The starting design was an 82-residue helical minibinder modelled against the GSK3-beta interaction protein of Xenopus tropicalis.

Target sequence: MEVDYNPMDLPVNTVYEDESEFRDLEGTDVKDMCLEAEAIVNDVLFAVGNMFVSKTLPCAVDVAYINVEIKEGTRYCLELTDAGLRVAGYAFDHLAEGLCSQYHETVYSLLDSLSPAYREAFGNALLQRLEALKRDGQS

Starting binder: SRERREERRERLKELLIEALELMVEEMPEDEEAAREAEEAIRSRDLNTLISLAIKFVKKLQAAGKFSVIHRVARLLMFAKNQ

All structures and binding outcomes described here were computed, not measured.

The binder rested mainly on its third and fourth helices. From helix 3, Ile50, Ala53, Ile54 and Val57 covered a helical stripe of target leucines: Leu126, Leu127, Leu130 and Leu133. The binder's Gln61 hydrogen-bonded to target Asn124 and the Glu120 backbone. On helix 4, His70 lay against the target's Tyr108, Tyr118 and Phe122 and hydrogen-bonded to its Asp112. Each mutant was made from the template, meaning the best design up to that point.

## Mutant 1: positions 47, 69 and 79

Introduced into this binder, Asn47→Ile, Ile69→Val and Ala79→Pro were about neutral for predicted binding. On helix 3, Ile47 settled against target Lys134, Gly137 and Gln138, a patch the asparagine had only grazed. Val69 stayed marginal, and Pro79 made no lasting target contact. The pose shifted, however, costing the binder hydrogen bonds to target Asn124, Asp112 and Tyr108, which may have cancelled the added packing. The template was kept.

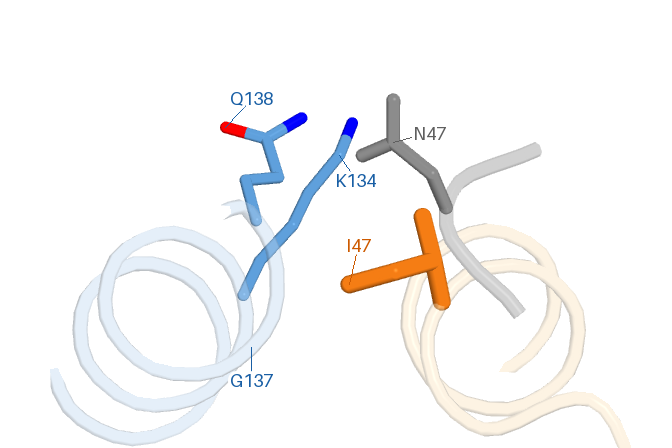
Asn47→Ile, with the old side chain gray, the new one orange, and target Lys134, Gly137 and Gln138 blue. The close-ups each come from a single predicted structure, whose polar contacts are dashed; the discussion ignores those that don't recur across predictions.

## Mutant 2: positions 46, 69 and 82

Versus the template, the mutant carrying Leu46→Thr, Ile69→Thr and Gln82→Ser was predicted to bind worse, and was dropped. None of these positions engaged the target firmly before or after, so their own contacts explain little. The binder moved, and its His70 lost hold of target Asp112 and Tyr118, suggesting an indirect cost.

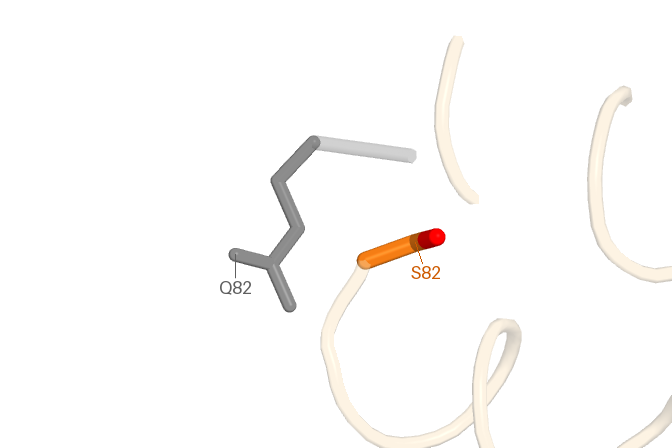
Gln82→Ser, with the old binder laid onto the new pose and no target residue near enough to draw.

## Mutant 3: positions 74, 76 and 78

Arg74→Met, Leu76→Met and Phe78→Asn weakened predicted affinity and were not kept. Arg74, on helix 4, had lain against target Tyr108 and hydrogen-bonded to it, and methionine did neither. Met76 held target Leu126 but lost Met8. In the following loop, Asn78 gave up the phenylalanine's contacts with target Leu10 and Phe122. Any of these losses could have contributed.

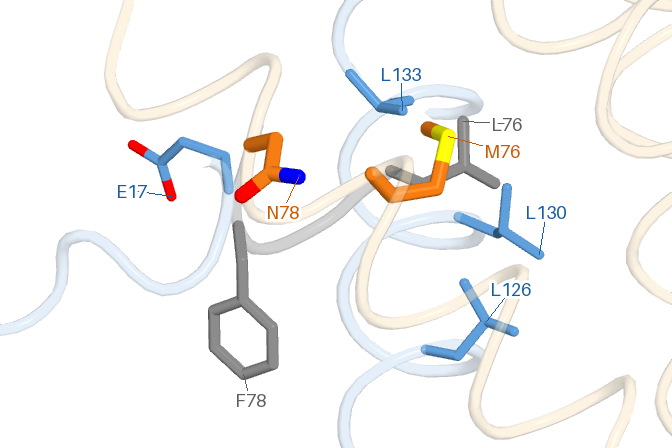
Leu76→Met and Phe78→Asn with target Glu17, Leu126, Leu130 and Leu133, the old binder overlaid on the new pose.

## Mutant 4: positions 15, 61 and 76

Introduced together, Leu15→Arg, Gln61→Asn and Leu76→Ile made little difference to predicted binding, so the template stayed. Position 15 lay outside the interface. Asn61, one carbon shorter than glutamine, no longer made the hydrogen bonds to target Glu120 and Asn124. Ile76 exchanged target Met8 for Leu130 while keeping Leu126, and this hydrophobic contact may have compensated.

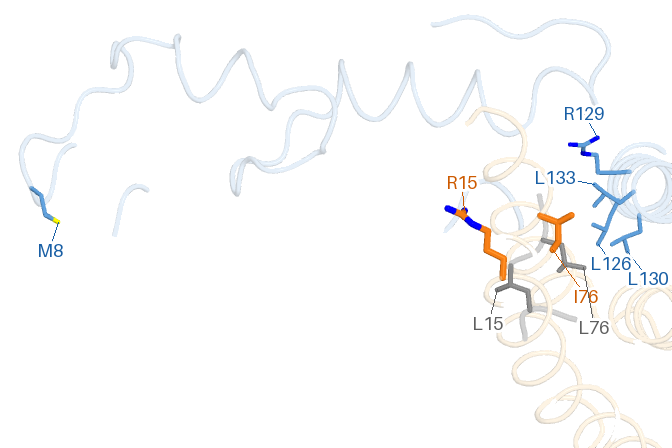
Leu76→Ile and Leu15→Arg with target Met8, Leu126, Arg129, Leu130 and Leu133.

## Mutant 5: positions 9, 70 and 76

Against the template, Arg9→Lys, His70→Gln and Leu76→Phe gave worse modelled binding and were discarded. Gln70 still met target Tyr108 and Phe122 and hydrogen-bonded to Tyr118, but the bond to Asp112 was gone. A flexible amide may fit this aromatic patch less well than a histidine ring. Phe76 also lost target Met8, while position 9 remained uninvolved.

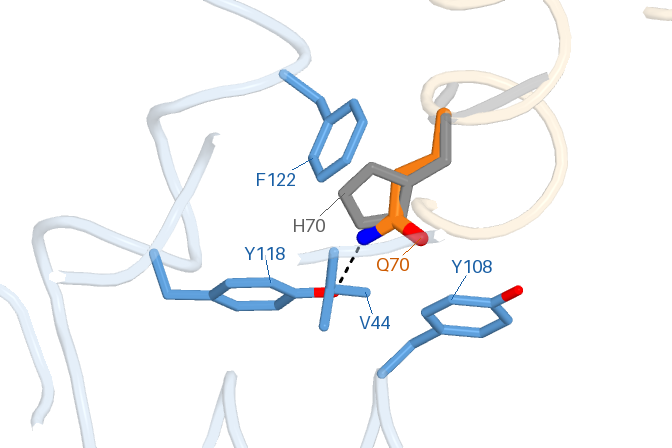
His70→Gln with target Val44, Tyr108, Tyr118 and Phe122, the old binder overlaid on the new pose.

## Mutant 6: positions 12, 74 and 82

Leu12→Phe, Arg74→Tyr and Gln82→Thr left predicted affinity about as it was, and the template unchanged. On helix 1, Phe12 covered target Leu133 as leucine had, and position 82 stayed free. Tyr74 only brushed target Tyr108, so the arginine's hydrogen bond there appeared dispensable, at least in this combination.

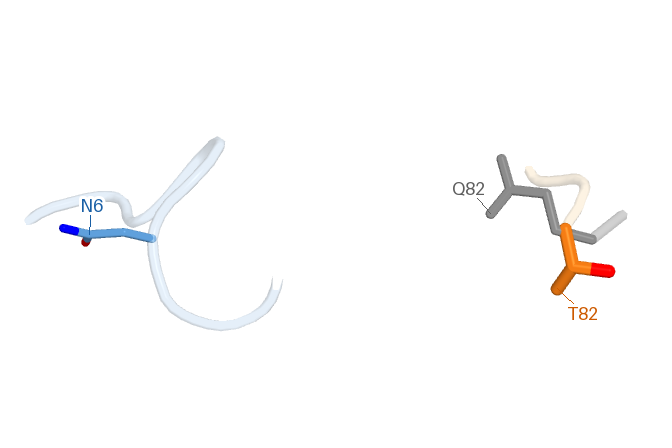
Gln82→Thr with target Asn6.

## Mutant 7: positions 47, 54 and 70

In this binder, Asn47→Gln, Ile54→Phe and His70→Tyr were a setback for predicted binding and went no further. Helix 3 gained contacts: Gln47 hydrogen-bonded to the target's Lys134 backbone, and Phe54 reached its Leu127. Tyr70, however, left target Tyr108, Asp112 and Tyr118 for the backbone of Asn42, Asp43 and Val44. The longer side chain may not have fitted the histidine's site, and the binder's Arg74 also lost target Tyr108 as the pose shifted.

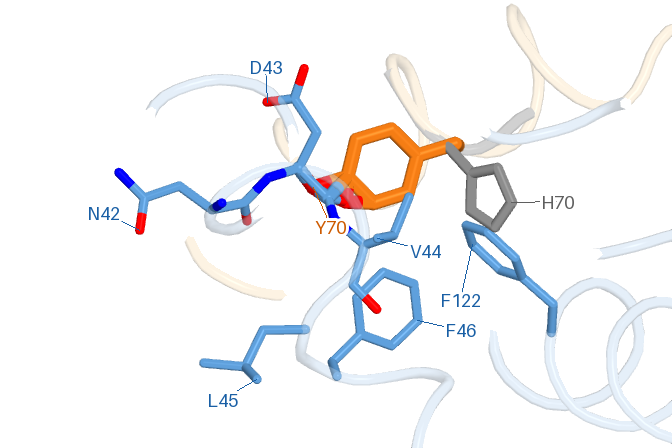
His70→Tyr with target Asn42 through Phe46 and Phe122, the old binder overlaid on the new pose.

## Mutant 8: positions 47, 61 and 70

Compared with the template, the mutant with Asn47→Glu, Gln61→Leu and His70→Asp was predicted to bind slightly worse, and was set aside. Glu47 remained peripheral, and Leu61 touched target Glu120 without hydrogen bonding. Asp70 kept only a glancing contact with target Phe122, plausibly because a short, negative side chain suits neither the aromatic patch nor nearby Asp112. New contacts from binder Arg8 to target Val3 and Tyr5 may have softened the loss.

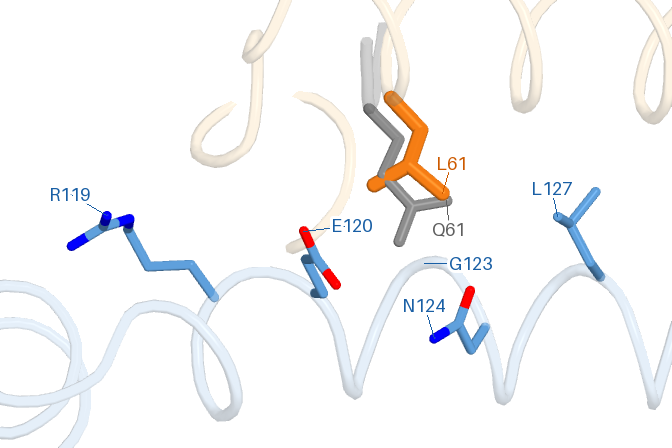
Gln61→Leu with target Arg119, Glu120, Gly123, Asn124 and Leu127.

## Mutant 9: positions 9, 69 and 77

Arg9→Thr, Ile69→Glu and Met77→Ile lowered computed affinity and were not adopted. Thr9 scarcely reached the target. Glu69 pressed a charged side chain against target Leu126, probably an unfavorable pairing. Ile77 lost target Ala125 while reaching Asn6 and Met8, and in the altered pose the binder's His70 parted from target Asp112 and Tyr118.

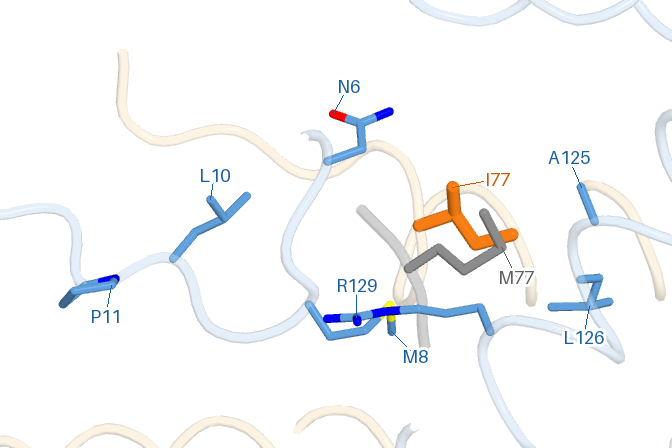
Met77→Ile with target residues including Asn6, Met8, Ala125, Leu126 and Arg129.

## Mutant 10: positions 61, 66 and 79

Introduced into the binder, Gln61→Met, Phe66→Trp and Ala79→Pro improved predicted binding, and this mutant became the template. Met61 gave up the glutamine's hydrogen bonds and lay across target Gly123 and Leu127. Glycine leaves a hollow on a helix surface, which a flexible, nonpolar methionine may cover well. Trp66 offered target Arg119 a broader ring than phenylalanine had. Pro79 stayed off the target, although the binder's Leu76 backbone gained a hydrogen bond to target Arg129. No single mutation could be credited.

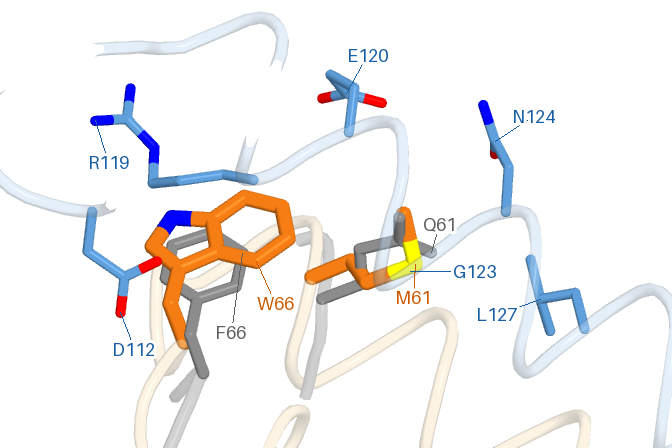
Gln61→Met and Phe66→Trp with target residues including Arg119, Gly123 and Leu127.

## Mutant 11: positions 56, 73 and 77

Versus that template, Phe56→Leu, Ala73→Gly and Met77→Leu gave better predicted binding, and all were carried forward. Position 56 had no stable target contact. On helix 4, Gly73 largely withdrew from target Phe122 and Leu126, while Leu77, one turn along, added Phe122 to the methionine's contacts with Ala125, Leu126 and Arg129. Trimming one side chain may have made room for its neighbor. The binder's Ser51 also regained a hydrogen bond to target Lys134 seen in the starting design.

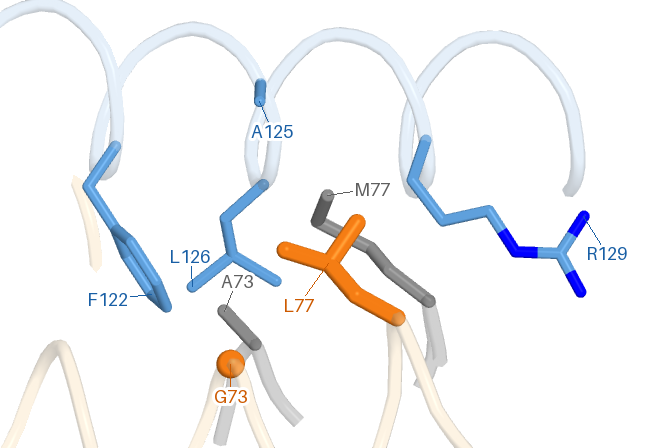
Met77→Leu and Ala73→Gly with target Phe122, Ala125, Leu126 and Arg129.

## Mutant 12: positions 26, 69 and 78

Glu26→Ala, Ile69→Val and Phe78→Asn weakened predicted affinity, so the template stood. Position 26 made no steady contact. Val69 now rested on target Phe122, and Asn78 hydrogen-bonded to target Asp43, which Phe78 only skimmed in this template. Elsewhere, hydrogen bonds were lost from binder His70 to target Asp112 and Tyr118, and from the binder's Leu76 backbone to target Arg129. Those losses may have outweighed the gains.

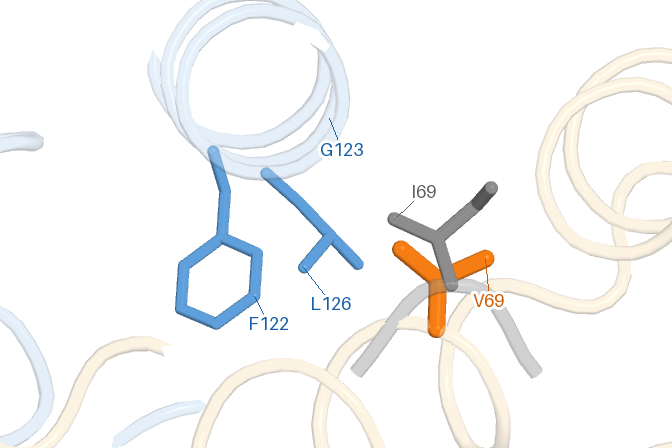
Ile69→Val with target Phe122, Gly123 and Leu126.

## Mutant 13: positions 22, 47 and 78

Added to the template, Leu22→Ile, Asn47→Ile and Phe78→Asn were an improvement for predicted binding and were retained. Neither Ile22 nor Asn78 held the target, but binder Gln82 now leaned on target Arg129. Ile47 again covered target Lys134, Gly137 and Gln138, probably using their nonpolar portions. Unlike in mutant 1, this packing came without hydrogen bonds being lost elsewhere, which may explain the different outcome.

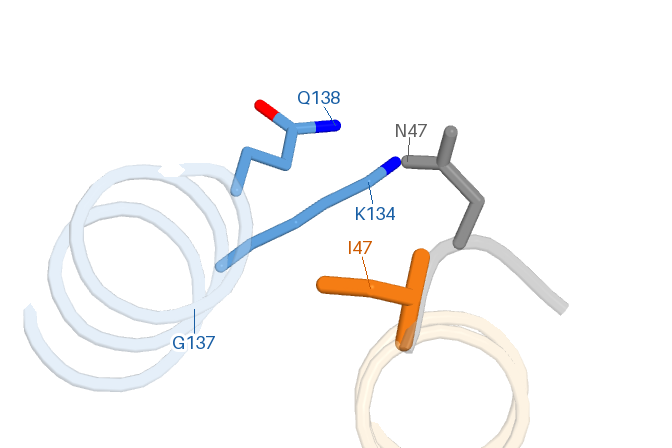
Asn47→Ile with target Lys134, Gly137 and Gln138.

## Mutant 14: positions 5, 57 and 73

Relative to the new template, the mutant with Arg5→Val, Val57→Trp and Gly73→Val was predicted to bind far worse, and was rejected. Position 5 stayed clear of the target. Trp57 kept target Leu126 and Leu127 and hydrogen-bonded to the Gly123 backbone, while Val73 pressed on target Phe122 and Leu126. Yet binder Ile47 lost target Lys134 and Gln138, and binder Ile50 lost target Leu130. Added bulk at the center may have pried that end of helix 3 away.

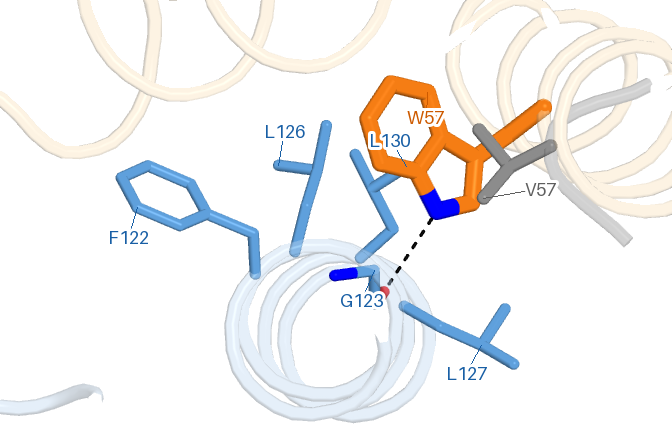
Val57→Trp with target Phe122, Gly123, Leu126, Leu127 and Leu130.

## The resulting design

Mutant 13 was the best overall, with far better predicted binding than the start and a confidently modelled interface. It carried Leu22→Ile, Asn47→Ile, Phe56→Leu, Gln61→Met, Phe66→Trp, Ala73→Gly, Met77→Leu, Phe78→Asn and Ala79→Pro.

Final binder: SRERREERRERLKELLIEALEIMVEEMPEDEEAAREAEEAIRSRDLITLISLAIKLVKKLMAAGKWSVIHRVGRLLLNPKNQ

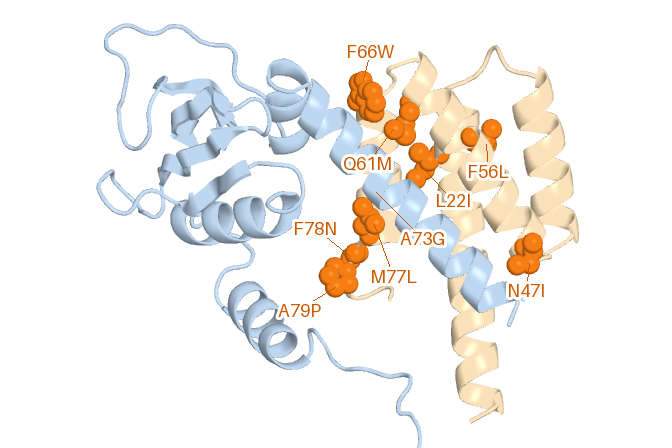
The final complex, with the target pale blue, the binder pale orange and side chains that differ from the start as orange spheres.

The predictions favored continuous nonpolar cover of the target's leucine stripe, supplied by binder Leu12, Ile50, Ala53, Ile54, Val57, Val72, Leu76 and Leu77. Around that core, they favored isoleucine at binder position 47, methionine at 61 over target Gly123, and a broad aromatic ring at 66 against target Arg119. Histidine was preferred at 70, where it combined aromatic packing with hydrogen bonds to target Asp112 and Tyr118. Every mutant that replaced it fared at least slightly worse.

Because mutations came in groups, these preferences remain inferences. The predictions argued against polar or charged residues at binder position 69, against enlarging 57 and 73 together, and against gaining new contacts at the cost of dislodging His70 or helix 3.